Tuning a nanobody against a DUF6922 domain-containing protein

A tryptophan on a helix near the target's C-terminus lay beneath the nanobody's CDR3 loop, in a site rich in aromatic rings with an arginine to one side. The target was a DUF6922 domain-containing protein from Pseudomonadota. All structures and binding outcomes here were predictions, with no measurements behind them.

Target sequence: MESVISSGIRPLFWDVDADRIDLVRNSDFVISRILEWTTPAALDWLEAHYSASRILEVNRSSRSISRRSRDFWNLWYGAAP

Starting nanobody: QVQLQESGGGLVQAGGSLRLSCKASGIDFRYSIVTWYRQAPGKERELVALIFTDDETLTVDSVKGRFTISRDNVQNTVYLEMNNLKPEDTAVYYCNAMSYLRRGTYWGQGTQVTVSS

Modelled complex:
Amino acid sequence: MESVISSGIRPLFWDVDADRIDLVRNSDFVISRILEWTTPAALDWLEAHYSASRILEVNRSSRSISRRSRDFWNLWYGAAP
Amino acid sequence: QVQLQESGGGLVQAGGSLRLSCKASGIDFRYSIVTWYRQAPGKERELVALIFTDDETLTVDSVKGRFTISRDNVQNTVYLEMNNLKPEDTAVYYCNAMSYLRRGTYWGQGTQVTVSS
Repeated sequence: MESVISSGIRPLFWDVDADRIDLVRNSDFVISRILEWTTPAALDWLEAHYSASRILEVNRSSRSISRRSRDFWNLWYGAAP
Repeated sequence: QVQLQESGGGLVQAGGSLRLSCKASGIDFRYSIVTWYRQAPGKERELVALIFTDDETLTVDSVKGRFTISRDNVQNTVYLEMNNLKPEDTAVYYCNAMSYLRRGTYWGQGTQVTVSS
């Protein structure tokens, strides 16, 4: 059984114990972190675990995502301006 | 056709400097997040630095203060200035662009950096 947070993206979770992250309970946190500190590998992982609609919902509502990142992901996913 | 071409790699002594370039055609770096990755033999590819569309940058701790990423939108080129190089910086360095205008993720072929002790 693979770890919930794969080794390739664990560095993005420097301030918590990545082994204790719950992908359902902590989804807002996980999604927000990856959208703000994105890499191609982290985006691939994110899209393998969450739907585009869920990702966009967090992009819209999260206080942890800068305006720059919010605008980028709206354009990336084709959301209305 | 989208192409990213890395250049500027080579052999350098520890403590030395190199500047890598990533020149794009077929996409416009103004609408891209551009990232430098590196991969040493037998290891996973790892993030080095990235530059956002507004020129804000992120650099990983292991190279912070030594590497600087920058963008020249006129030349459609992103640079990685590498100073105080160490043997552990030895890797193939890859440029990646995530572009929303010509939506996609694009990779260069890589440029070898070798730092001898």

Numbering ran sequentially along each chain, without an antibody scheme. Initially, the binder's CDR3 covered target P40, L43, F72, W73, L75 and W76, its CDR2 met target W37, R68 and F72, and its framework rested on target T39 and P40. Each step tested one replacement on the best design so far.

1. G104E put an acidic side chain on a CDR3 glycine that only grazed target W76. Predicted binding was weaker, and glycine stayed. The glutamate could not be placed reliably, so contacts offered no explanation.

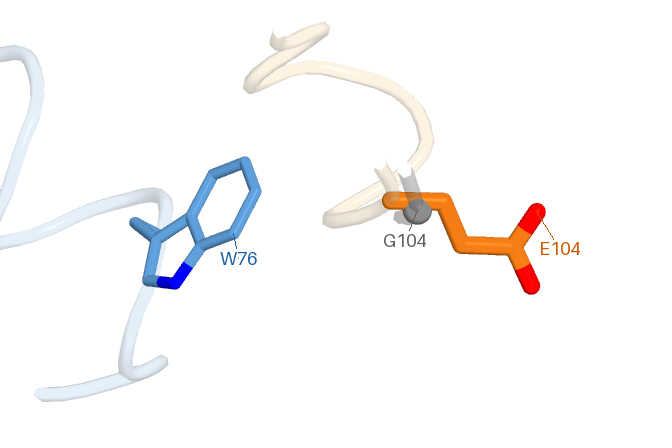
G104E beside target W76, with the old residue gray, the new one orange and the target blue. Dashes in these pictures mark polar contacts in a single prediction; the text counts only contacts that most of the models share.

2. Y100S removed a CDR3 ring that lay against target F72, L75 and W76. The design ranked higher and was carried forward. Serine kept all three partners, while binder Y31 and L101 gained contact with target L75, and binder R103 with target Y77. A smaller residue probably let the surrounding loops settle closer.

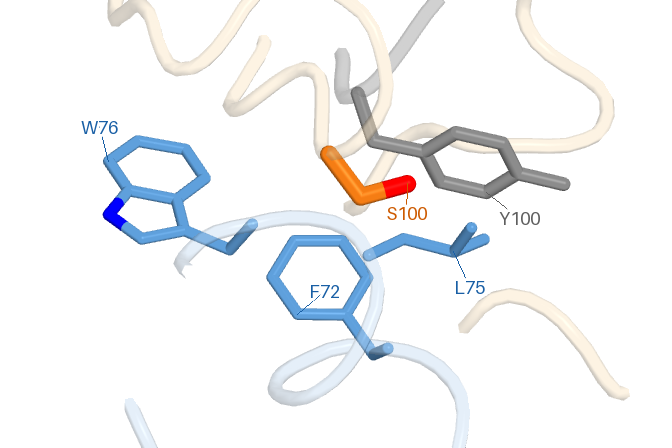
Y100S with target F72, L75 and W76.

3. L58H changed a CDR2 leucine that by then had no steady target contact. The result was a predicted gain, and histidine was kept. It found no steady partner either, although binder M98 now reached target T39. Any benefit may have been indirect.

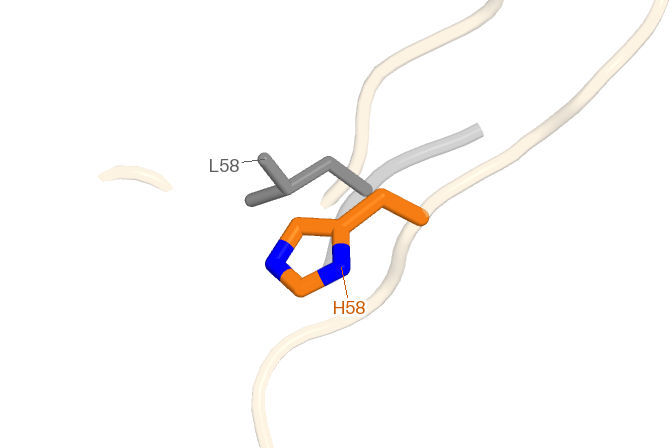
L58H, with no target residue near enough to draw.

4. S100A took the hydroxyl from the serine touching target F72, L75 and W76. This was predicted to be tolerated, but without a gain serine remained. Alanine still met target F72 and L75, suggesting that small size mattered more than the hydroxyl.

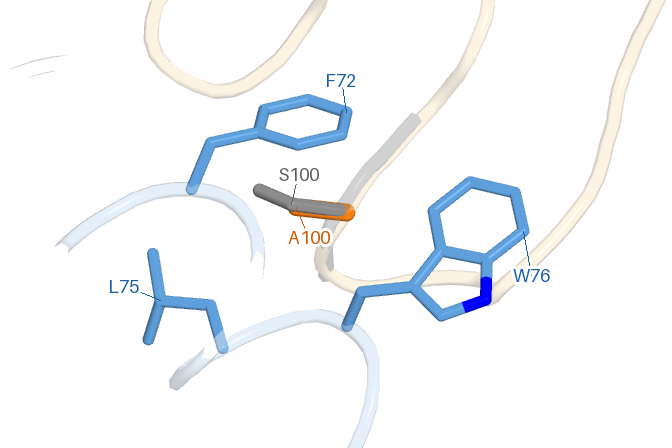
S100A with target F72, L75 and W76.

5. F52L replaced a CDR2 ring resting on target W37 and R68. Predicted binding was much weaker, so phenylalanine stayed. Leucine touched both partners, but binder E56 approached the like-charged target E36, and several contacts elsewhere shifted. A flat ring probably fitted the tryptophan and arginine better than a branched chain.

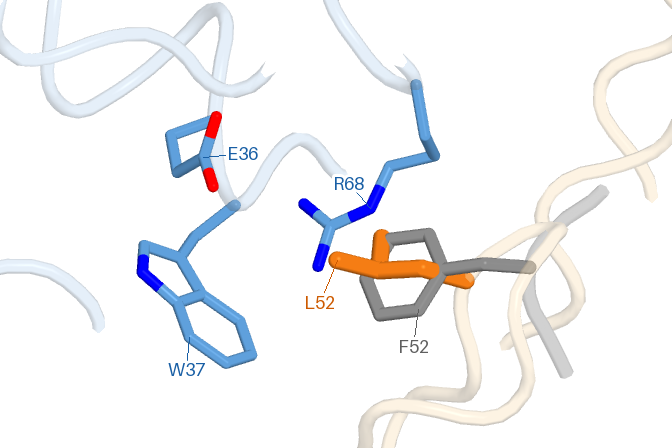
F52L with target E36, W37 and R68.

6. S100G removed the side chain that met target F72, L75 and W76. The variant ranked lower and was dropped. Glycine only brushed those residues, and binder T53 lost target F72. This position seemed to need a small side chain, whether to fill space or to restrain the loop.

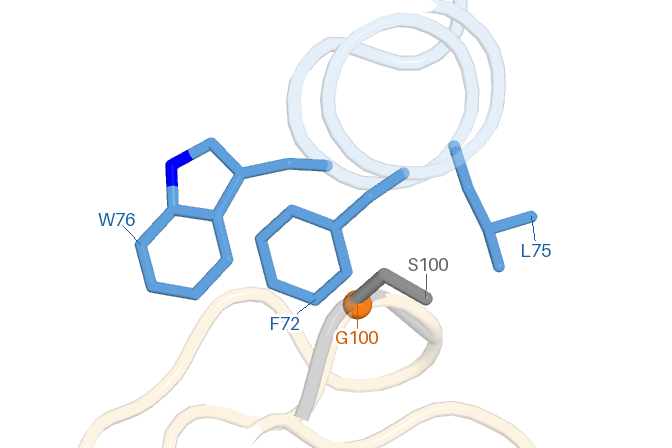
S100G with target F72, L75 and W76.

7. L101I moved the branch point of a CDR3 leucine lying on target L75. Predicted binding was about the same, and leucine was retained. Isoleucine merely skimmed target L75 and A79, so close packing here appeared to contribute little.

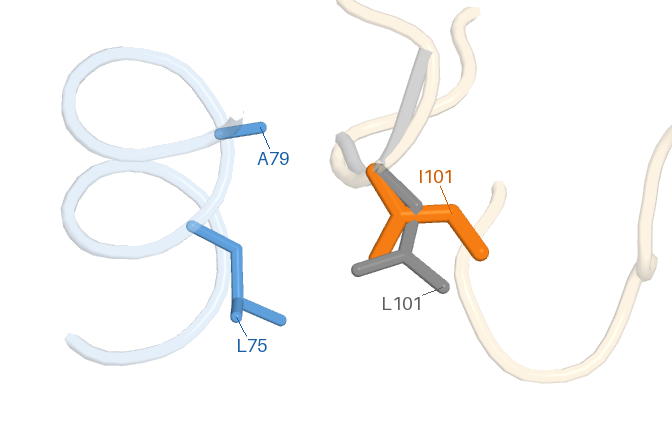
L101I with target L75 and A79.

8. R103Y replaced a CDR3 arginine that lay against target W76 and Y77 and hydrogen-bonded to the W76 backbone. It was predicted to destabilize the complex and was set aside. Tyrosine kept target W76, without the hydrogen bond, and reached target A79, A80 and P81. A bulky ring may have fitted poorly beside this tail.

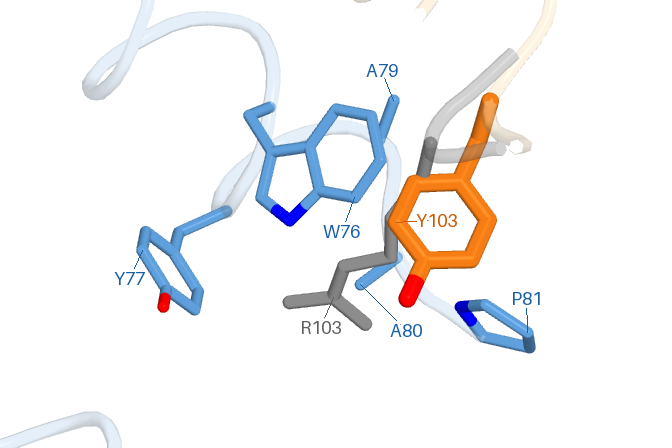
R103Y with target W76, Y77, A79, A80 and P81.

9. Y31V shortened the CDR1 residue leaning on target L75. A predicted loss followed, and tyrosine stayed. Valine only grazed target F72 and was probably too short to reach the tyrosine's partner.

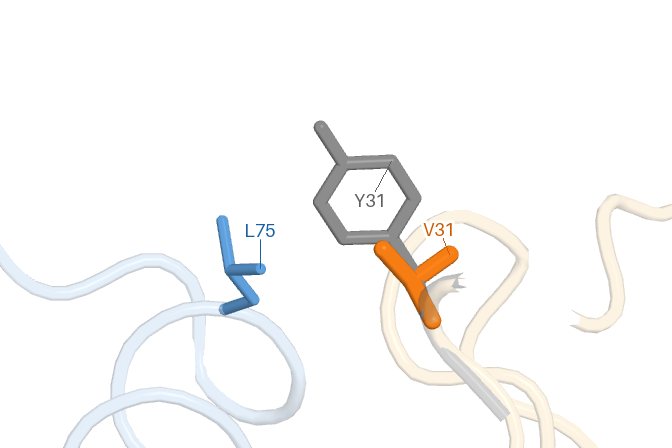
Y31V with target L75.

10. R103W substituted an indole for the arginine that touched target W76 and Y77 and bonded to the W76 backbone. The design ranked lower, leaving arginine in place. Like tyrosine, tryptophan met target W76, A79, A80 and P81. Spreading a rigid ring over the tail again appeared to cost more than it returned.

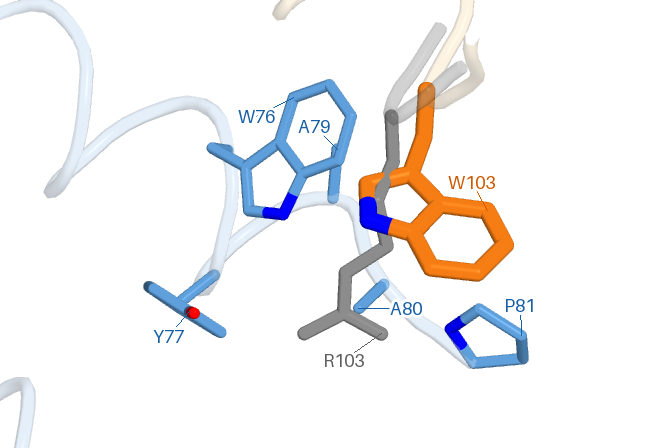
R103W with target W76, Y77, A79, A80 and P81.

11. D54S neutralized a CDR2 aspartate that formed a salt bridge with target R68. This was predicted to be severely damaging and was not kept. Serine still touched the arginine, and no other contacts changed, which pointed to the lost charge pair as the cause.

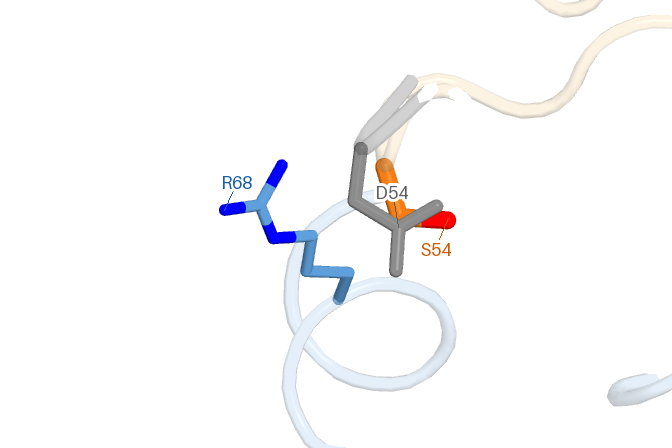
D54S with target R68.

12. Y31W enlarged the CDR1 ring resting on target L75. Predicted binding was weaker, so tyrosine remained. Despite its size, tryptophan made only glancing contact with target F72 and L75. Shape apparently counted for more than aromatic surface.

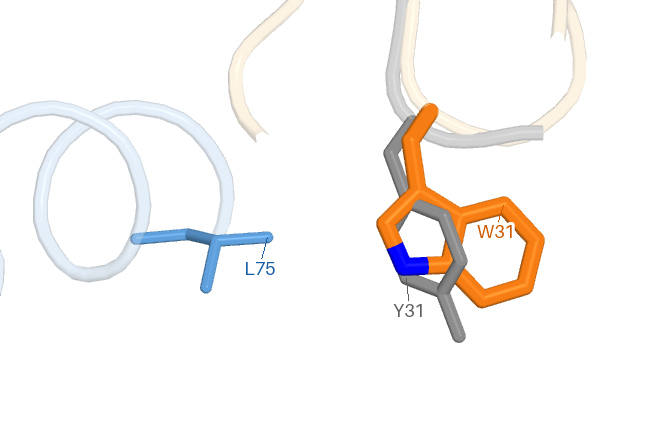
Y31W with target L75.

13. Y31R exchanged the same tyrosine on target L75 for a long, positively charged side chain. The variant ranked lower and was discarded. Arginine scarcely reached target F72 and L75. All three replacements here had loosened the contact with target L75, a plausible shared cause.

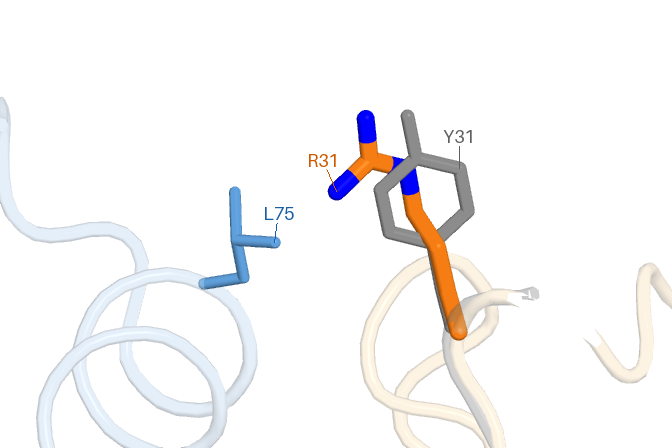
Y31R with target L75.

14. M98N placed a short amide where a CDR3 methionine nestled among target T38, T39, P40 and L43. The predicted loss was large, and methionine stayed. Asparagine left those partners and touched target W76 instead. It was probably too short and polar for this patch.

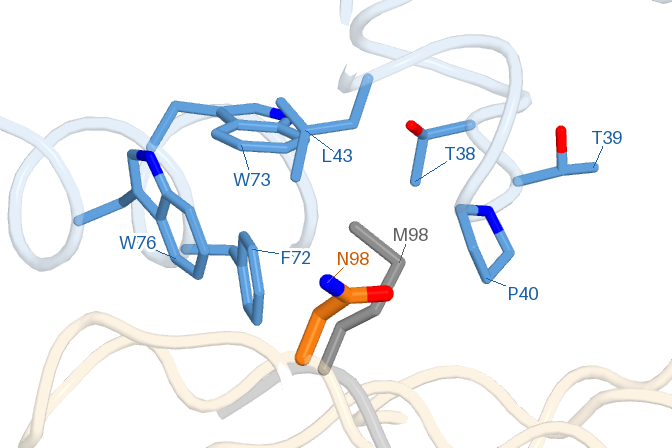
M98N with target T38, T39, P40, L43, F72, W73 and W76.

15. M98F swapped the methionine contacting target T38, T39, P40 and L43 for an aromatic residue. It ranked far lower and was rejected. Phenylalanine touched target T38, P40, L43, F72, W73 and W76, while binder R103 lost target Y77. Despite its wider reach, the rigid ring may have crowded a space that flexible methionine could follow.

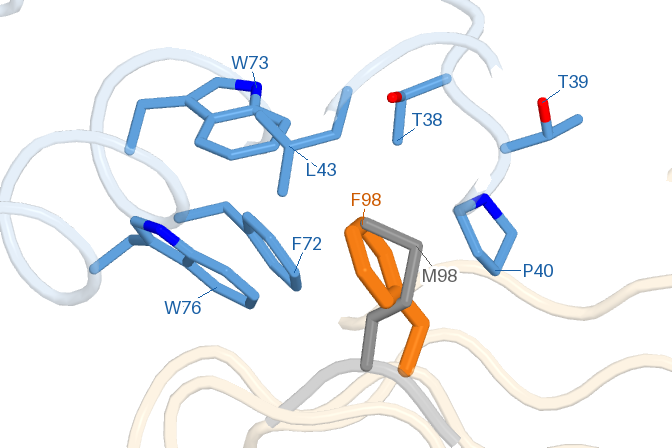
M98F with target T38, T39, P40, L43, F72, W73 and W76.

16. R103V trimmed the arginine that bonded to the target W76 backbone and lay on W76 and Y77. The ranking was essentially unchanged, and arginine was retained. Valine touched only target W76, with no hydrogen bond. That bond and the charge therefore seemed dispensable, making bulk the likelier problem with the aromatic replacements.

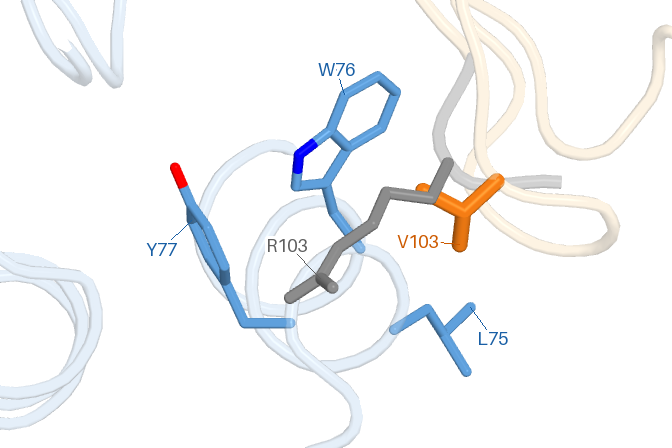
R103V with target L75, W76 and Y77.

17. M98T introduced a short, branched residue in place of the methionine on target T38, T39, P40 and L43. It was predicted to destabilize the complex, though less than asparagine or phenylalanine, and was dropped. Threonine met target F72 and W76 instead. Methionine's combination of length, flexibility and nonpolar character seemed hard to reproduce.

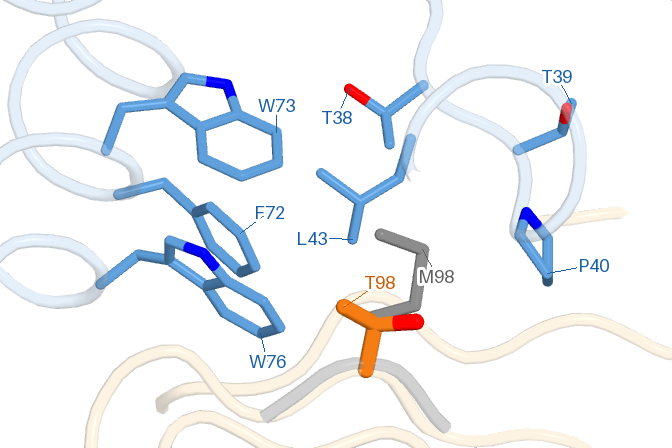
M98T with target T38, T39, P40, L43, F72, W73 and W76.

18. F52Y added a hydroxyl to the CDR2 ring lying on target W37 and R68. Predicted binding was stronger, and tyrosine was kept. It preserved both contacts and hydrogen-bonded to the target T38 backbone, the likely source of the gain. Nearby, binder Y37 gained target P40, and binder L47 and L50 gained target T39. Binder M98 released target T38 and T39, and binder T105 released target P40.

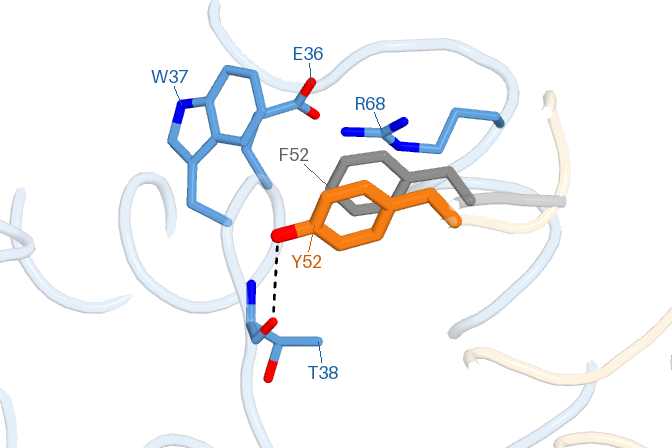
F52Y with target E36, W37, T38 and R68.

The best design overall combined Y100S, L58H and F52Y. It ranked far higher than the starting nanobody, and its interface was modelled with confidence.

Final nanobody: QVQLQESGGGLVQAGGSLRLSCKASGIDFRYSIVTWYRQAPGKERELVALIYTDDETHTVDSVKGRFTISRDNVQNTVYLEMNNLKPEDTAVYYCNAMSSLRRGTYWGQGTQVTVSS

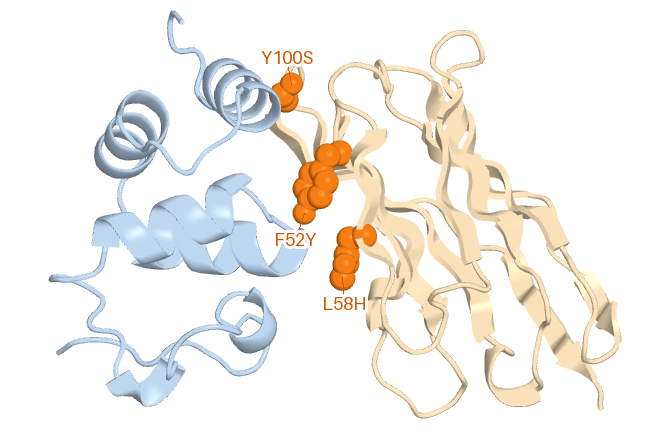
The final complex, with the target pale blue, the binder pale orange and the changed side chains as orange spheres.

In the binder's CDR2, the predictions favored a tyrosine at 52, with its ring on target W37 and R68 and a hydrogen bond to the T38 backbone, and an aspartate at 54 paired with target R68. Histidine was preferred to leucine at 58, for unclear reasons. In CDR3, they favored flexible methionine at 98 against target P40 and L43, and serine or alanine at 100 against target F72 and L75. In CDR1, tyrosine at 31 best suited target L75.

Binder positions 101 and 103 allowed some latitude, accepting isoleucine and valine respectively. The largest predicted losses came from removing the ring at 52, removing the charge at 54, or putting asparagine or phenylalanine at 98. The predictions also disfavored threonine at 98, glycine or tyrosine at 100, large rings at 103, glutamate at 104 and every replacement tried at 31.